Engineer: The target is the excreted virulence factor EspC from Nocardia.

Target sequence: MADQDFHVVPEALKLEAEEIRQTSGHWDAAKDKIQGTPMDLNALGSFGKDNAAKFNLATARLATKLREGSASIQSAADGLKTCANHFEGLDADYYRKFGYIDAQLGY

Starting minibinder: SNEVKEILNDILDLLNKLLEEVKKKDLKAYRKLKKIYDKIKKEVKDAETVEEMVVIHQKQKQLFLDIMEVFKNN

Here is the predicted structure of the unmutated complex.
Amino acid sequence: MADQDFHVVPEALKLEAEEIRQTSGHWDAAKDKIQGTPMDLNALGSFGKDNAAKFNLATARLATKLREGSASIQSAADGLKTCANHFEGLDADYYRKFGYIDAQLGY
Amino acid sequence: SNEVKEILNDILDLLNKLLEEVKKKDLKAYRKLKKIYDKIKKEVKDAETVEEMVVIHQKQKQLFLDIMEVFKNN
Repeated sequence: MADQDFHVVPEALKLEAEEIRQTSGHWDAAKDKIQGTPMDLNALGSFGKDNAAKFNLATARLATKLREGSASIQSAADGLKTCANHFEGLDADYYRKFGYIDAQLGY
Repeated sequence: SNEVKEILNDILDLLNKLLEEVKKKDLKAYRKLKKIYDKIKKEVKDAETVEEMVVIHQKQKQLFLDIMEVFKNN
């Protein structure tokens, strides 16, 4: 049975946007795990200290990229939600005239 | 992402340089730790998710500590 309530497509897009946004939480959690306790520079002597500092720097670079990835995902989710909100108004007219056939015509 | 993998590869380069120092000091330890390094290198190449990349980084941290242990007791 084809139930073509005009709210189905915009709600699905909003749910997808929320799912995408929640993916940014995985990236934030990954950042937190990466930023765990840094290596103790003082326990390793001069050779170990220099190399632990390099490792900690690379870890910090990794954490930064994970946060930037999270921010990019959040921005994409916000854009999709904005699109879904705009489409919600247009979709009501489309359903009235033509019946809904394909969500990808959501523009 | 490619940027995350680039950083994981930079860490592998650091670990490889440290393994060359292990090789000069203790060839038996080098052979053992090099096998672990090679497995991690394959995991970096094959990784697709952020969760996999976190696990790889944790393995890299443990390998680093295992390498430092070779130098600590001598």

Analyst: All structures and effects here come from computed predictions of the interface, not from measurement.

Engineer: What comes of changing the binder's I to Q at position 7 and H to L at position 57?

Analyst: Predicted binding is reduced, so the starting design remains the reference. In binder helix 3, H57 lies against target I34, F55 and L62 and hydrogen-bonds to T59. Leucine keeps the hydrophobic contacts but cannot form that bond. In helix 1, Q7 loses target A58 and K65, and binder D10 loses its salt bridge to target R61. Either edit could be responsible.

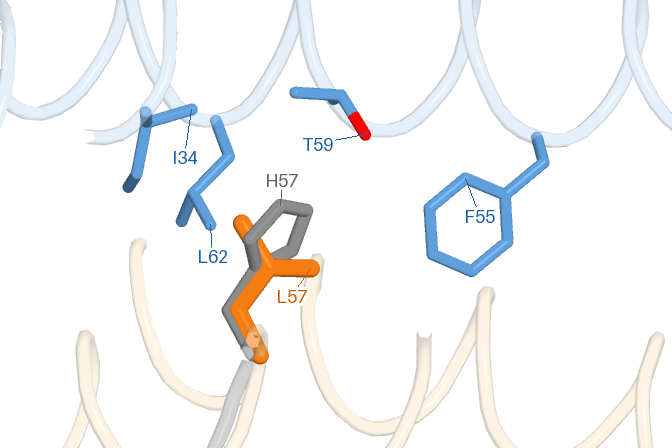
H to L at position 57, with the old side chain gray, the new one orange, and target I34, F55, T59 and L62 blue. These views use one predicted model apiece and draw its polar contacts as dashes; the description keeps to bonds found in a majority of the models.

Engineer: What about V to I at position 4 with L to W at position 8?

Analyst: Predicted binding is essentially unchanged. Isoleucine adds target W27 to the existing contact with L62, and tryptophan rests on L62, which the old leucine only grazes. Binder V54, meanwhile, loses target I34. The extra bulk on helix 1 brings no net gain, and neither edit is kept.

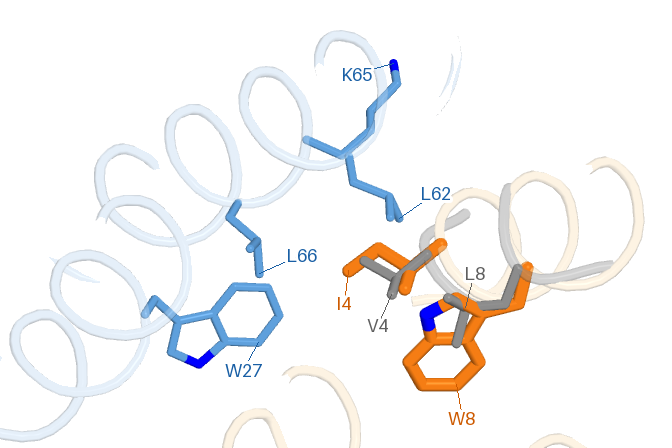
V to I at position 4 and L to W at position 8, beside target W27, L62, K65 and L66.

Engineer: And H to M at position 57 alone?

Analyst: Computed binding goes down, and histidine stays. Methionine still touches target I34, F55, T59 and L62, but the hydrogen bond to T59 disappears, as it does with leucine. This suggests that the largely hydrophobic site also wants a polar partner for the threonine hydroxyl.

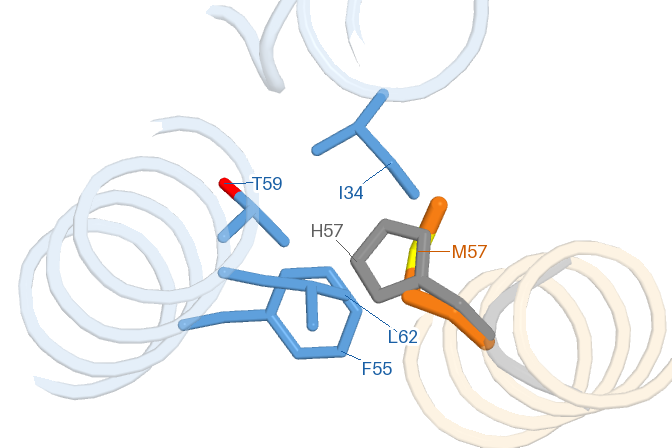
H to M at position 57, among target I34, F55, T59 and L62.

Engineer: How does a design fare with I to V at position 7, N to S at position 16, E to D at position 51 and H to Y at position 57?

Analyst: It about matches the reference in predicted binding and is set aside. Tyrosine preserves histidine's contacts, including the hydrogen bond to target T59. The smaller V7 loses target A58 and K65, D51 loses the bond to target H26, and position 16 has no lasting contact either way. This fits a role for the T59 bond, though the edits could mask one another.

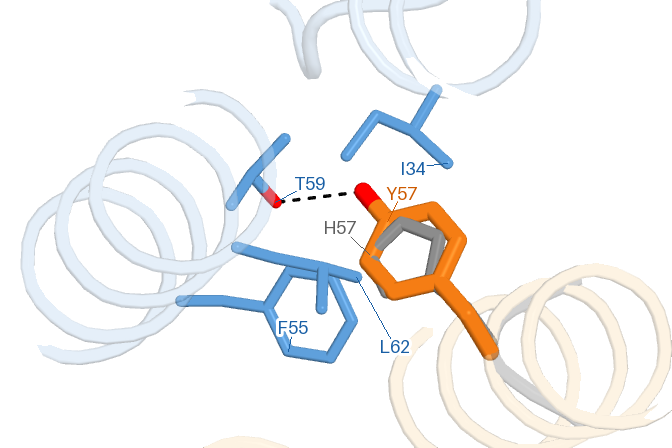
H to Y at position 57, with target I34, F55, T59 and L62.

Engineer: What does L to A at position 8 do?

Analyst: Computed binding holds about level, and the reference stands. Leucine only brushes target L62, so alanine has little to lose. With tryptophan also tolerated, size seems to matter little here.

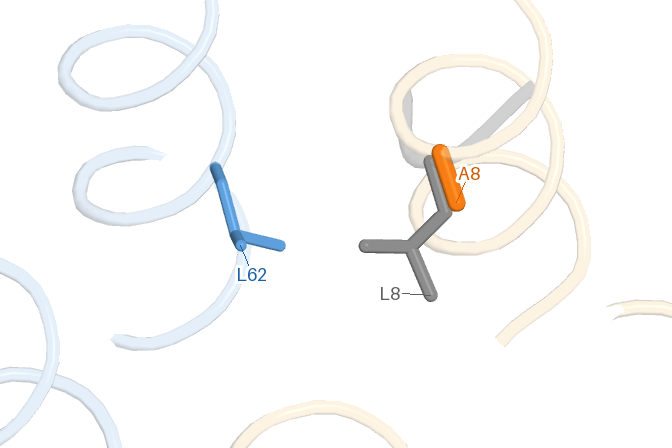
L to A at position 8, near target L62.

Engineer: And M to W at position 53?

Analyst: Predicted binding is improved, and this design becomes the reference. Methionine at this helix 3 position has no steady contact with the target, whereas tryptophan reaches target W27. The broad, rigid indole ring probably helps by covering aromatic surface that methionine leaves unused.

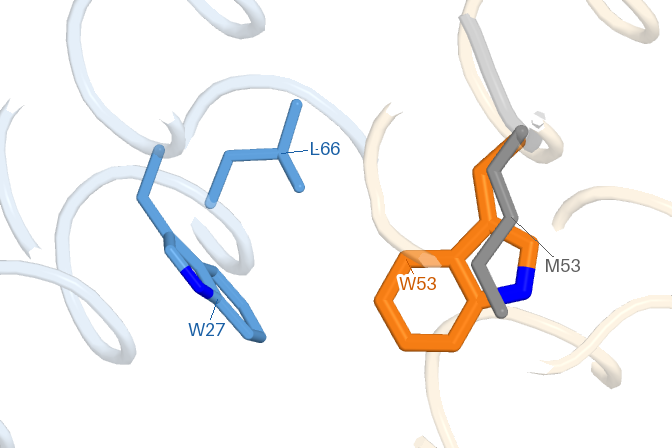
M to W at position 53, beside target W27 and L66.

Engineer: With W53 in place, what follows from K to R at position 61?

Analyst: There is no clear change in predicted binding, so lysine stays. Both side chains hydrogen-bond to the backbone of target T37 and lie along M39 and F55. Arginine adds some packing against T37 but appears to do much the same job.

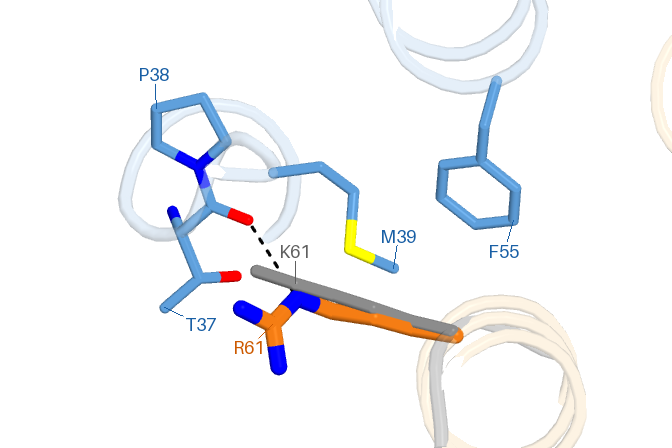
K to R at position 61, with target T37, P38, M39 and F55.

Engineer: Suppose K to R at position 61 comes with E to D at position 3, V to I at position 50 and F to V at position 71?

Analyst: Computed binding stays about the same, and none is carried forward. Binder D3 preserves the salt bridge to target K65, and arginine the bond to the target's T37 backbone. I50 keeps target W27 but loses H26. V71 still reaches target F47, which binder E21 now touches too.

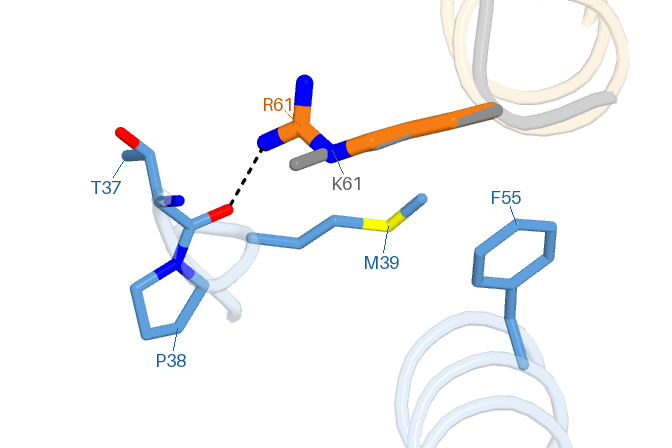
K to R at position 61 in the combined design, near target T37, P38, M39 and F55.

Engineer: What about V to I at position 4 by itself?

Analyst: The edit leaves predicted binding effectively unchanged, and valine remains. The additional carbon again brings target W27 within reach alongside L62. Touching W27 is evidently not enough to reproduce the benefit of binder W53.

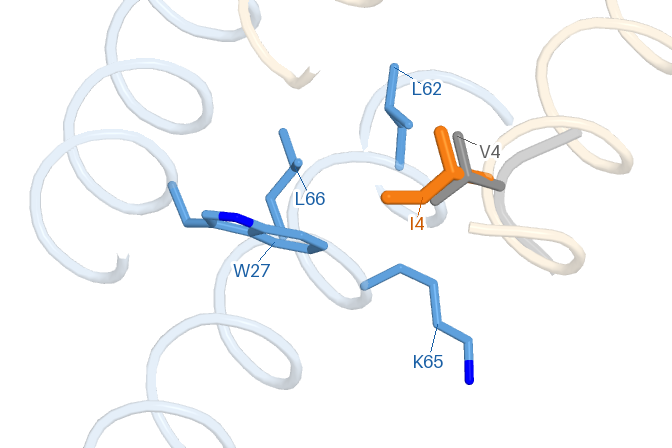
V to I at position 4, near target W27, L62, K65 and L66.

Engineer: How about L to E at position 18 and E to D at position 51?

Analyst: Computed binding hardly moves, so the reference holds. Binder L18 sits against target F47 and N51. Glutamate gives up F47 and hydrogen-bonds to N51, possibly an even trade of hydrophobic for polar contact. D51 retains the bond to target H26 in this design.

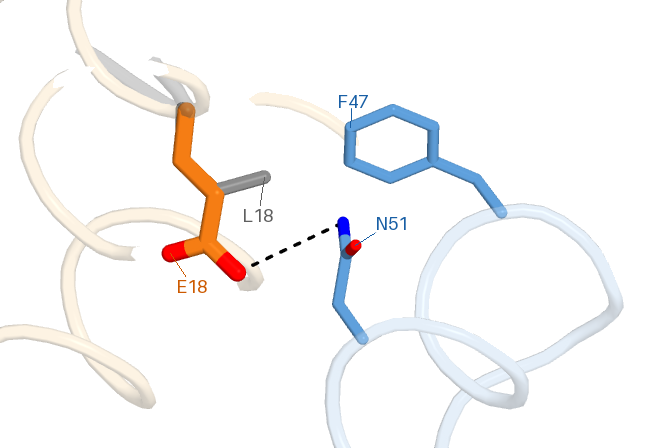
L to E at position 18, beside target F47 and N51.

Engineer: What happens with F to Q at position 64?

Analyst: Predicted binding is about the same, and phenylalanine is retained. Its ring contacts target M39, N51, A52 and F55. Glutamine keeps M39 and F55 and picks up L44, while binder K61 gains a hydrogen bond to the backbone of target P38. These gains may offset the lost ring.

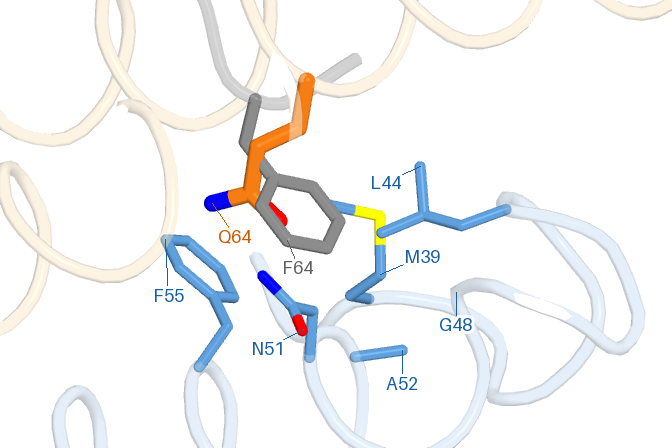
F to Q at position 64, among target M39, L44, G48, N51, A52 and F55.

Engineer: And M to F at position 68 with F to L at position 71?

Analyst: The pair makes little difference to computed binding and is not kept. Position 68 holds on to target L44 but exchanges F47 for G48, and L71 only skims F47. Close packing on target F47 from this end of helix 3 may be dispensable.

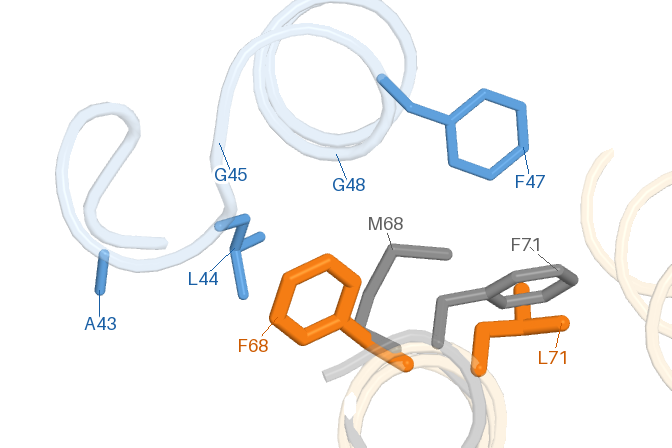
M to F at position 68 and F to L at position 71, with target A43, L44, G45, F47 and G48.

Engineer: What of E to P at position 3, I to V at position 7, Q to F at position 58 and K to R at position 61?

Analyst: Computed binding goes up, and all four edits enter the reference. Binder Q58 has no stable contact, but F58 lies against target T37, as does the new arginine, which preserves the backbone bond. P3 touches target K65 without the former salt bridge. V7 loses target A58 and K65, while binder V4 shifts from target L62 to W27, K65 and L66. Since arginine alone is neutral, the new ring or the shifted helix 1 contacts are plausible causes, but neither is isolated.

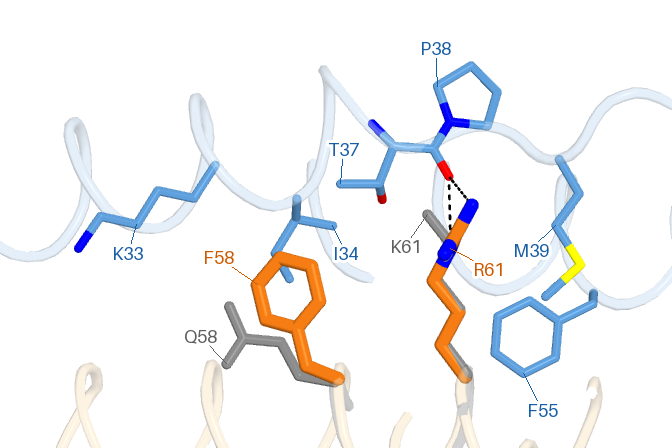
K to R at position 61 and Q to F at position 58, with target K33, I34, T37, P38, M39 and F55.

Engineer: From there, what do V to E at position 54 and H to Y at position 57 do?

Analyst: Together they improve predicted binding, giving a new reference. Binder V54 touches target A30, K33 and I34. Glutamate keeps A30, gives up I34 and forms a salt bridge with K33. Tyrosine retains histidine's packing and its bond to target T59, and adds a hydrogen bond to T37. Both new polar links could contribute. Tyrosine's earlier appearance, in a neutral design without the T37 bond, cannot settle the credit.

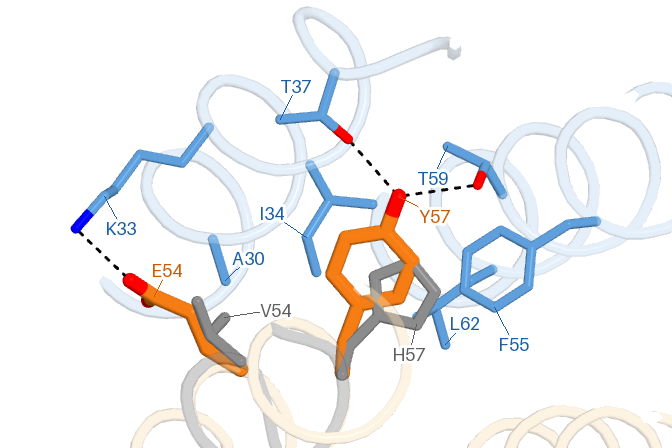
H to Y at position 57 and V to E at position 54, with target A30, K33, I34, T37, F55, T59 and L62.

Engineer: How does V to I at position 4 fare on this reference?

Analyst: Predicted binding is practically unchanged, so valine stays. Isoleucine adds target W27 and L66 to L62 and K65, while binder L8 loses target L62. Once again, wider contact here yields no advantage.

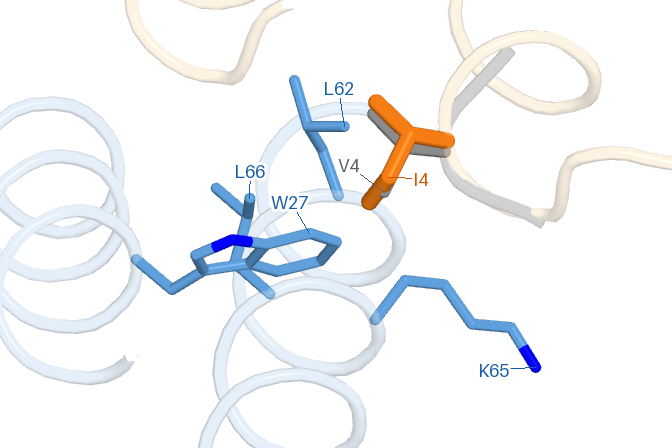
V to I at position 4, among target W27, L62, K65 and L66.

Engineer: And R to K at position 31 with E to D at position 51?

Analyst: Computed binding remains level, and neither edit is adopted. Position 31, in binder helix 2, has no steady target contact with either residue. The shorter D51 loses the hydrogen bond to target H26 and scarcely reaches it, suggesting that this bond contributes little.

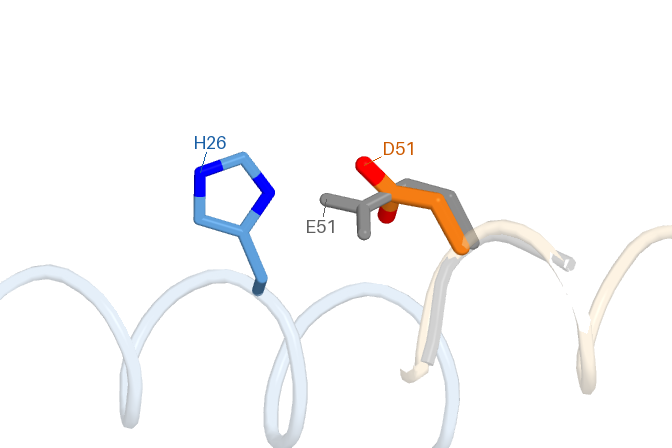
E to D at position 51, near target H26.

Engineer: Which design is best overall?

Analyst: The current reference, whose predicted binding is greatly improved over the start and whose interface is modelled with confidence. It carries P3, V7, W53, E54, Y57, F58 and R61.

Final sequence: SNPVKEVLNDILDLLNKLLEEVKKKDLKAYRKLKKIYDKIKKEVKDAETVEEWEVIYFKQRQLFLDIMEVFKNN

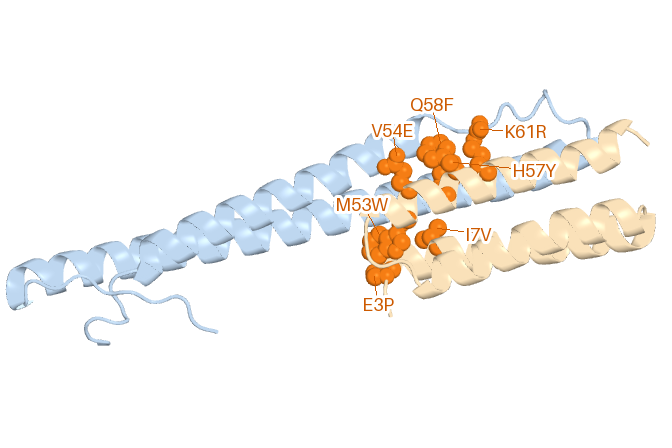
The final complex, with the target pale blue, the binder pale orange and side chains that differ from the start as orange spheres.

Engineer: What does this target want from a binder?

Analyst: The predictions favor a hydrophobic face on helices 1 and 3 with well-placed polar groups. The clearest single gain is tryptophan at binder position 53, against target W27. Position 57 appears to need a ring that both packs and hydrogen-bonds to target T59, and tyrosine there is favored together with glutamate at 54, opposite target K33. Phenylalanine at 58 is favored as part of a group with P3, V7 and R61, while either lysine or arginine at 61 can bond to the target's T37 backbone.

Binder V4, V7, I11 and L14 cover the target helix from K54 to K65, and binder F64, L65 and M68 meet the loop bearing target M39 and L44, although position 64 tolerates glutamine. Extra bulk at binder positions 4 and 8 offers no predicted gain. The thing to avoid is a nonpolar side chain at 57 that gives up the bond to target T59.